# Minibinder variants against a Nocardia TerD domain-containing protein

The target is a TerD domain-containing protein from Nocardia, possibly a single domain of it.

Target sequence: MRKGTRLSFPLQNPDGTSPEHVAVSLGWDPSDQSLLVDFDGTVTPGTRFDLNSAALVFAGEVLVDTVYHEQLVSRDGAIAHSGDSPIGDGAGDNEVITVELGRLAPEVTSVIFLVTSYSGQSFAQIENAYLRLVDTTSGLEITRYLLSGGPHTGLAMGKLVRTPQCWYFLGIGEGIYAHHLAEAVPQMARYLP

Starting binder, 63 residues: PKLDFSNFKDGERYEEELDKNAPSKEVKLDMRAFFLSRLLNGKDVDLTFEEKLEKFKEYRKQQ

Computed backbone of the complex, before any changes:
């Protein structure tokens, strides 16, 4: 956790309502050429990082749904994954998960966002990685977190938590070791309320 | 065989097995949620895909 970083954001308008839509966006720059090592120790150049963002949907302590590259839309339709976008836009985001807060099923109490390095590289090899939270109804960037560095191959980015008043976004920013969602999920239990 | 997700090819194999063993999109989503929910609770970590599939089949019979 970085010193002085605000980690808790109520998603509440001045009139007490919530934004209709938010986006959790992941962006990064291509780094220097990475090297791949075969089983026999042969070194070859690698040129791409495959980061994959995911959303885990919880009803209490029960995982009820997932959104990631193999399942781009949640069952209730509230969460959508943009997939990879190789074309940079003005914001520079590479992967976007959107959430329609009012459409989340009533039993959903939290949503955890994470990222894995599908290609196996660590975050030490990735330049200018960031997470940003955007109210897509207004276009306002609510917050941005710097994610680059460290030996981990995945990261718990943050979570949405339902309260009686509104949804909250809570930043996490903690490294994990995972190449696939199946490895990441057991490491998310500690972030449940 | 037991999947080793430190090898990214086993992640692809995991997804292929889900596609192969789910007769519909709805069953695939149920299967994925069931497998991951078990792992979240520290269960089935060392099971093969076939063993996980058998547990899912037992779960469905009780529904």

The target site has a hydrophobic patch, where strand residues Phe58 and Leu63 meet helix residues Leu181, Ala182, Val185 and Ala189. Its loops present the more polar Tyr68, Glu70, Gln71, Arg75 and His180. The binder faces the site with two helices and a loop.

Every structure and binding effect here comes from prediction, and none is measured. Each variant is built on the reference, the best design so far, and compared with it.

## 1. A33V

A33V gives a large predicted gain. In binder helix 2, Ala33 only grazes target Leu63, Val64 and Arg75, whereas valine sits against Leu63, Val64 and Asp65. Binder Leu36 also reaches target Leu181. The added methyl groups probably fill a gap over the strand. This variant becomes the reference.

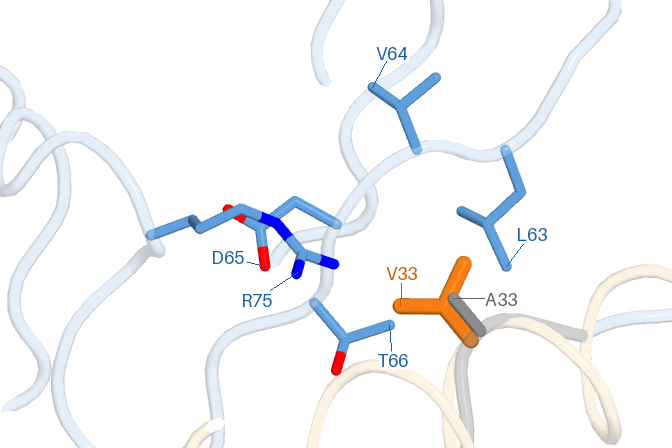
A33V near target Leu63, Val64 and Asp65, with the old side chain gray, the new one orange and target residues blue. Dashes in these pictures mark polar contacts in a single prediction; the text counts only contacts that most of the models share.

## 2. F8P and L29F

Together, F8P and L29F come out ahead in the prediction. In helix 1, proline gives up the faint contact of Phe8 with target Tyr118. In helix 2, Phe29 lies against target Gln71 and Arg75, as leucine does. A flat ring may cover those long side chains better, but neither mutation is tested alone. Both are carried forward.

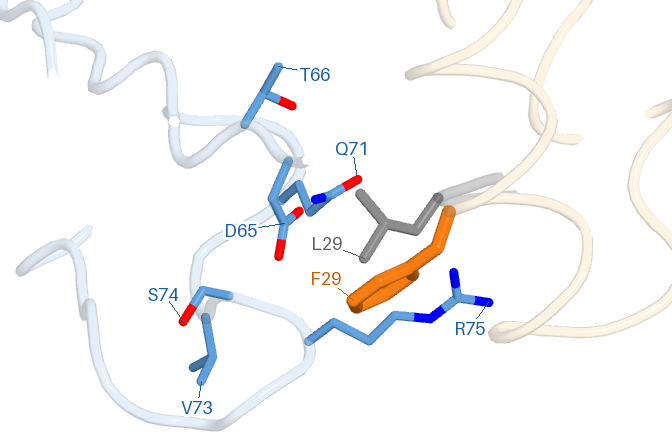
L29F beside target Gln71, Ser74 and Arg75.

## 3. L40A

L40A leaves the ranking about level. Leu40, in helix 2, rests on target Phe58, Val185 and Ala189, which alanine hardly reaches. New contacts may compensate: binder Tyr14, Arg32 and Ser37 meet target Ala182, Thr66 and Leu63, respectively. The reference keeps leucine.

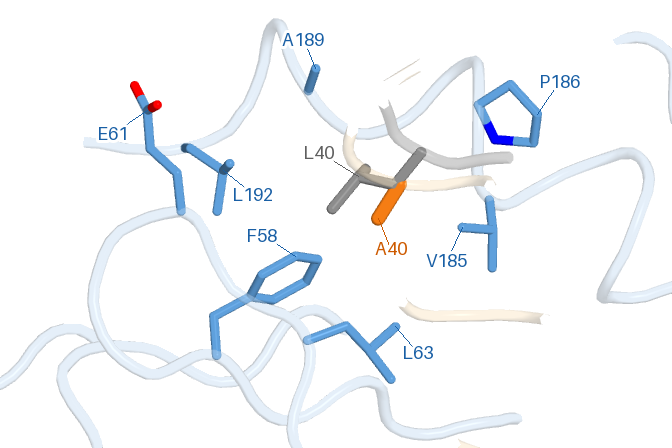
L40A facing target Phe58, Val185 and Ala189.

## 4. L36H

L36H ranks far lower. From helix 2, Leu36 nestles among target Leu63, Thr66, Leu181, Ala182 and Val185. With histidine, the binder cannot be placed reliably. A polar ring probably suits this largely nonpolar hollow poorly, and Leu36 stays.

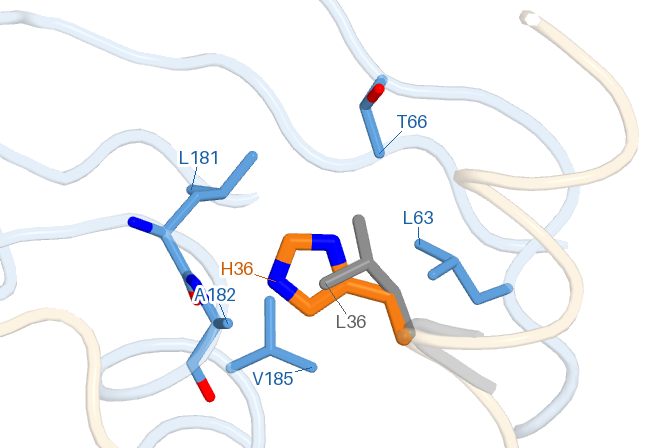
L36H overlaid on the reference pose, among target Leu63, Leu181, Ala182 and Val185.

## 5. E15F and S37R

The pair E15F and S37R brings a large predicted loss. In the reference, Glu15 of helix 1 hydrogen-bonds to target Tyr68 and His180, while Ser37 of helix 2 brushes target Leu63. The variant has no dependable pose. Phenylalanine cannot make those bonds and arginine may crowd the strand, so either could be responsible. Neither is kept.

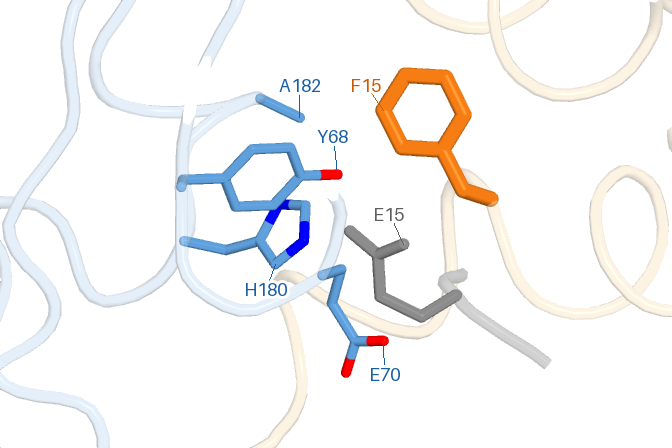
E15F overlaid on the reference pose, near target Tyr68, Glu70 and His180.

## 6. E15I and S37Q

With E15I and S37Q, the design ranks worse. Ile15 touches target His180 but lacks the glutamate's hydrogen bonds, and binder Phe5 and Tyr14 lose contact with that histidine. Gln37 meets target Val62 and bonds to the backbone of target Leu63. The losses around His180 may outweigh these additions, though the two effects are not separated. The reference stands.

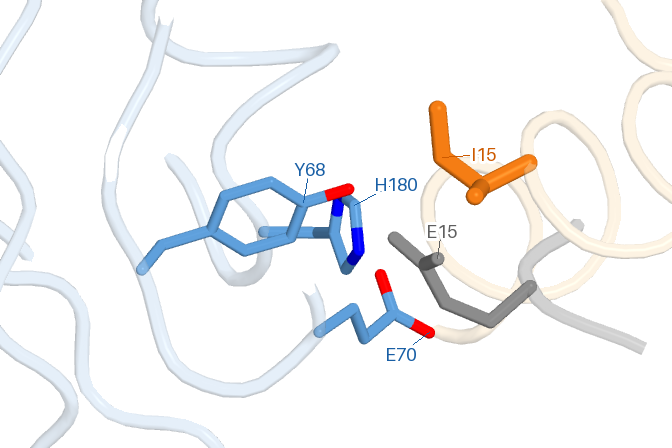
E15I with target Tyr68, Glu70 and His180.

## 7. L36R

L36R falls far behind in the prediction and is dropped. No trustworthy pose emerges. Arginine would bring a long, charged side chain into the hollow that leucine fills between target Leu63 and Val185. As with histidine, burying a polar group is the likely cost.

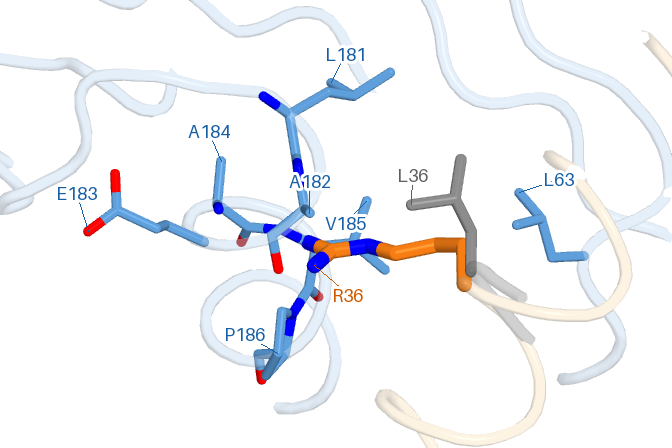
L36R overlaid on the reference pose, beside target Leu63, Ala182 and Val185.

## 8. G11A and L40A

Combining G11A with L40A makes no clear difference to the ranking. Ala11, in helix 1, settles against target His180, which glycine scarcely reaches. Ala40 again gives up the leucine's packing, only skimming target Val185 and Pro186. Since L40A is neutral alone, G11A seems to add little. Neither is carried forward.

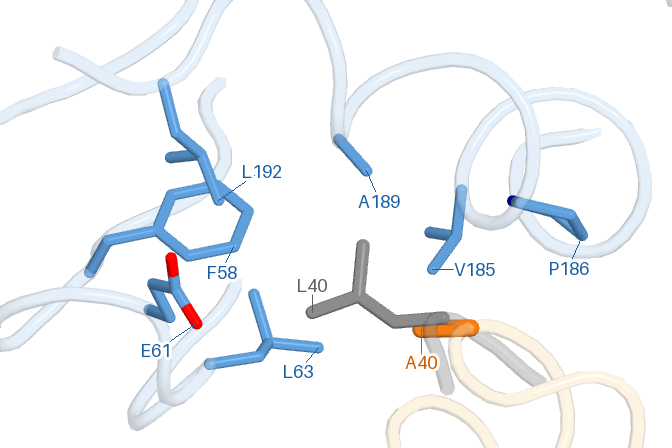
L40A near target Phe58, Val185 and Pro186.

## 9. R32N

R32N ranks higher. Arg32, in helix 2, lies against and hydrogen-bonds to target Tyr68 and Gln71, while asparagine keeps only the Tyr68 bond. Elsewhere, binder Lys28 gains a salt bridge to target Glu70, although binder Phe5 and Leu36 lose touch with target His180 and Leu63, respectively. The shorter, neutral side chain may hold Tyr68 at less cost in flexibility and let the lysine approach. This is the new reference.

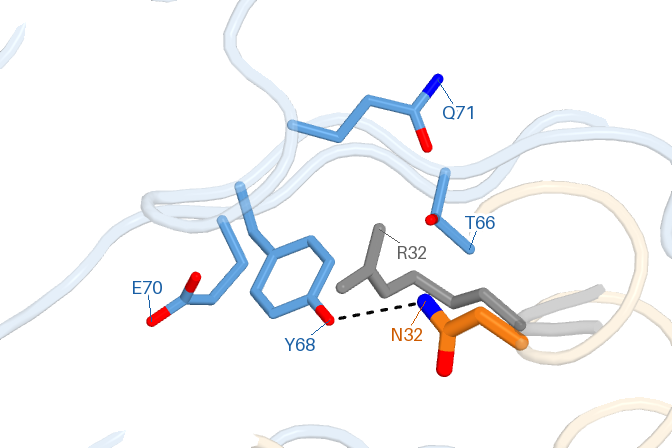
R32N beside target Tyr68, Glu70 and Gln71.

## 10. E15F and L40A

E15F with L40A ranks far worse. Phe15 leans on target Tyr68, but the hydrogen bonds to Tyr68 and His180 are gone, and binder Tyr14 shifts from target His180 to Ala182. Ala40 makes only glancing contacts. L40A is neutral on the previous reference, so E15F is the likelier cause. Both are set aside.

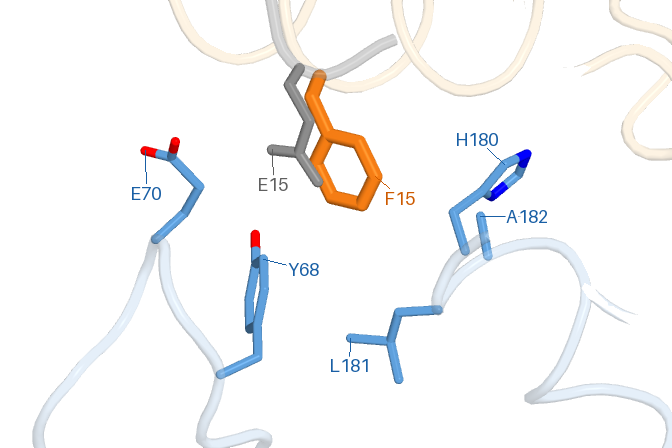
E15F facing target Tyr68, Glu70 and His180.

## 11. G11A

On its own, G11A ranks about the same as the reference. The new methyl group rests on target His180, but so small a contact apparently contributes little. The binder retains Gly11.

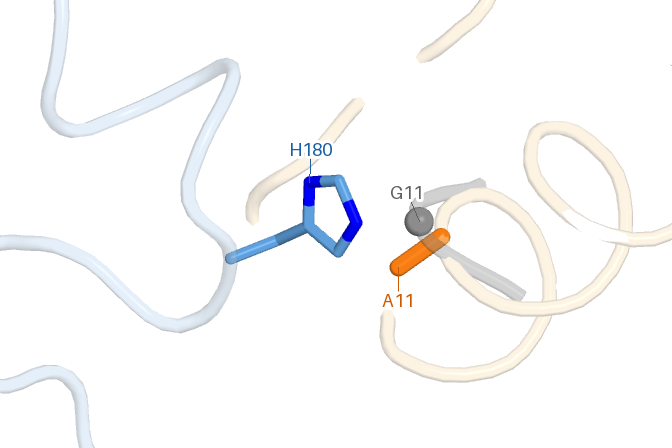
G11A next to target His180.

## 12. V33R

A large predicted loss follows from V33R. Val33 fits against target Val64 and Asp65, and the arginine variant cannot be positioned with confidence. Despite the nearby negative charge of Asp65, there is probably too little room over the strand for arginine. Valine stays.

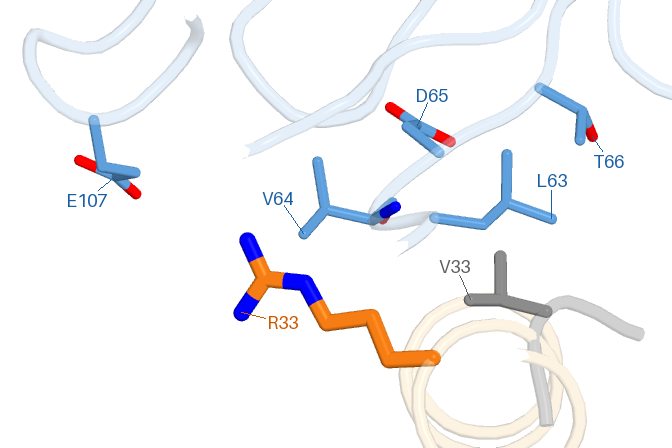
V33R overlaid on the reference pose, by target Leu63, Val64 and Asp65.

## 13. L40R

L40R comes out far behind in the prediction. Arginine still contacts target Phe58 and Val185 and adds a hydrogen bond to the backbone of target Glu61. However, it no longer rests on target Ala189, and binder Leu36 loses target Val185. Because alanine is tolerated here, the likely problem is charge and bulk intruding on the hydrophobic patch. The mutation is dropped.

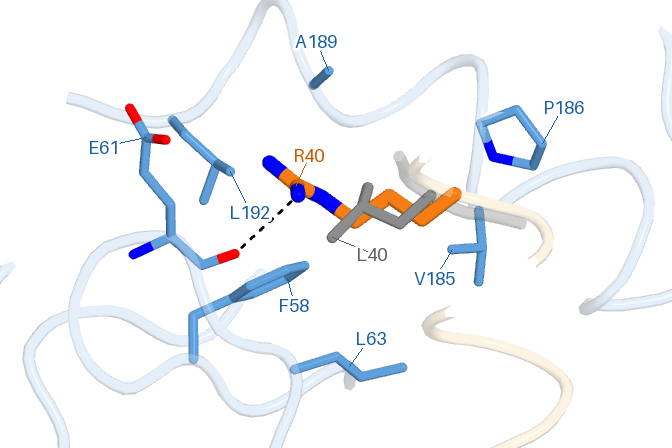
L40R among target Phe58, Glu61 and Val185.

## 14. S6L

S6L ranks lower and is not kept. In the binder's loop, Ser6 lightly touches target His179 and Glu183, and leucine lies more fully against Glu183. The contacts do not explain the loss, though a nonpolar group is a poor partner for a carboxylate.

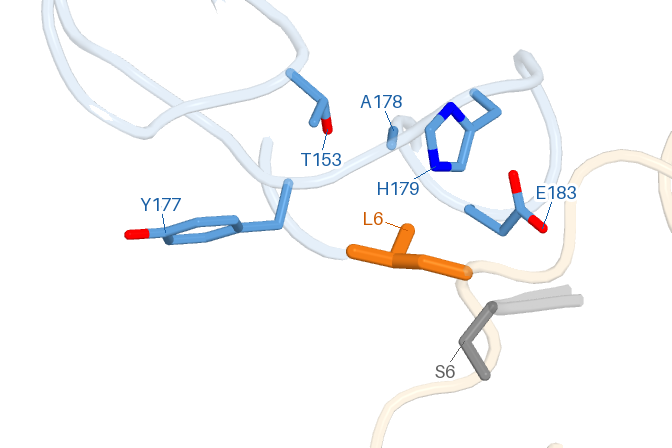
S6L near target His179 and Glu183.

## 15. F5Q

With F5Q, the design ranks far lower. Phe5 reaches from the binder's loop to cover target Ala182 and Glu183, and the glutamine variant has no reliable pose. The ring probably anchors the loop on the target helix in a way a flexible amide cannot. Phe5 is retained.

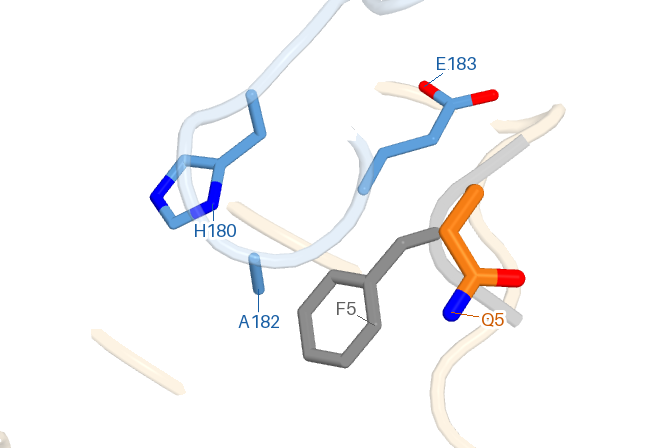
F5Q overlaid on the reference pose, with target His180, Ala182 and Glu183.

## 16. D30E

D30E produces a predicted loss. Asp30, in helix 2, forms a salt bridge with target Arg75, whereas glutamate makes only marginal contact. The charge is unchanged, so the extra methylene presumably carries the carboxylate out of position. The reference keeps aspartate.

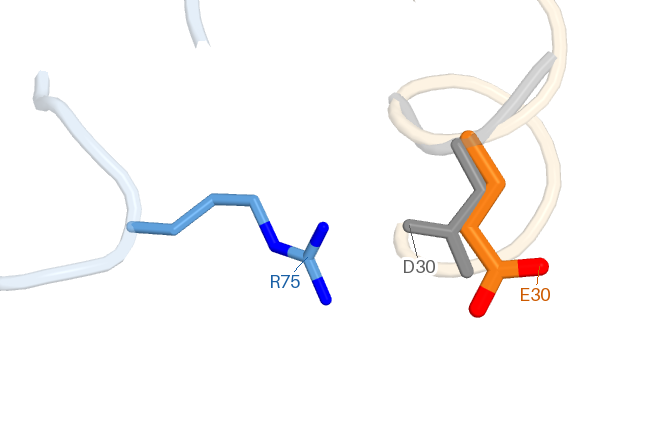
D30E opposite target Arg75.

## 17. V33N

V33N ranks far worse and is discarded. Valine's fit against target Val64 and Asp65 gives way to an uncertain pose. Asparagine is similar in size, which suggests that this position depends on nonpolar character and shape as well as volume.

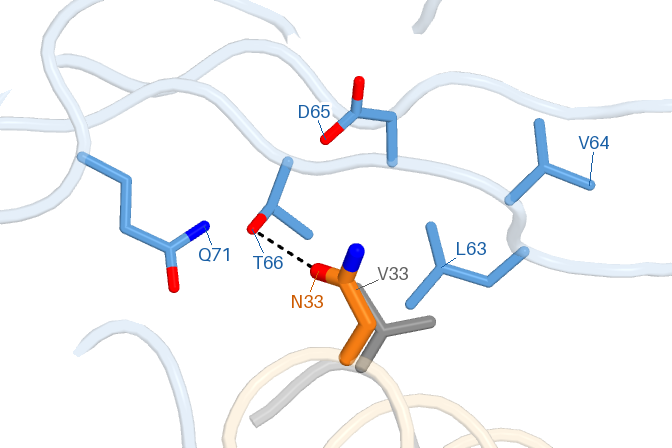
V33N beside target Leu63, Val64 and Asp65.

## 18. S6D and E15D

S6D and E15D together finish far behind in the prediction. The variant cannot be docked with confidence. Asp15 may be too short for the glutamate's bonds to target Tyr68 and His180, while Asp6 would put a negative charge near target Glu183. Their shares of the loss are unknown, and neither is kept.

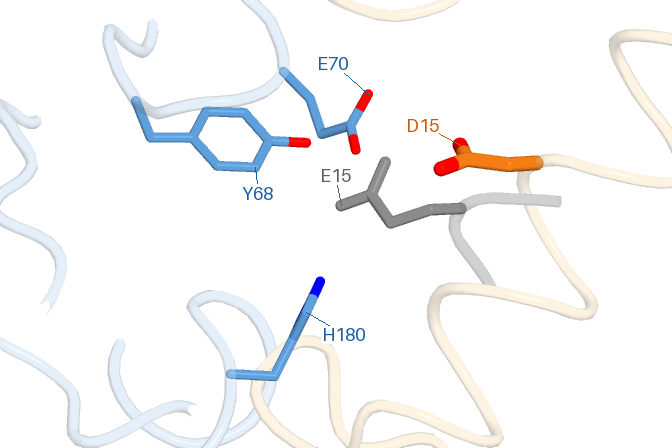
E15D overlaid on the reference pose, near target Tyr68, Glu70 and His180.

## The final design and what the target favors

The best design overall is variant 9, which carries F8P, L29F, R32N and A33V. It ranks far higher than the start, and its interface is predicted with confidence.

Final sequence: PKLDFSNPKDGERYEEELDKNAPSKEVKFDMNVFFLSRLLNGKDVDLTFEEKLEKFKEYRKQQ

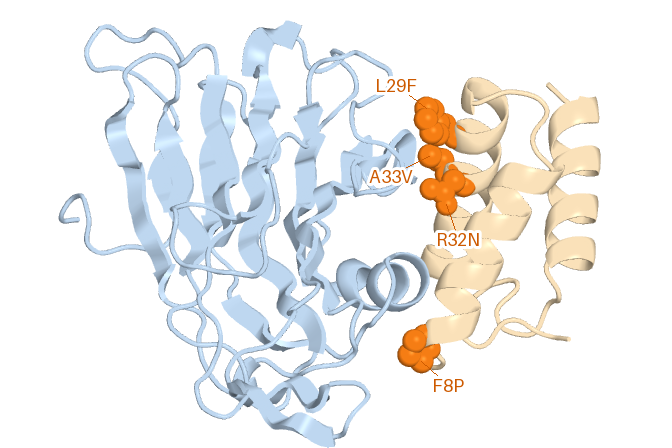
The final complex, with the target pale blue, the binder pale orange and side chains that differ from the start as orange spheres.

The predictions favor nonpolar binder side chains against the target's strand and helix: a compact valine at 33 on Val64 and Asp65, leucine at 36 on Leu181, Ala182 and Val185, and phenylalanine at 5 on Ala182 and Glu183. Every polar or charged replacement tried at these positions brings a large predicted loss. Position 40 accepts leucine or alanine but not arginine.

At the target's loops, the predictions favor polar side chains of matched length: aspartate over glutamate at 30 for Arg75, and asparagine over arginine at 32 for Tyr68. Binder Glu15 bonds to target Tyr68 and His180, and despite its closeness to target Glu70, every variant replacing it ranks lower, though each carries a second mutation. Binder Phe29 is favored together with Pro8, and serine is preferred to leucine at 6. Extra contact at positions 6 or 11 brings no predicted gain, and the clearest thing to avoid is polarity or charge on the hydrophobic patch.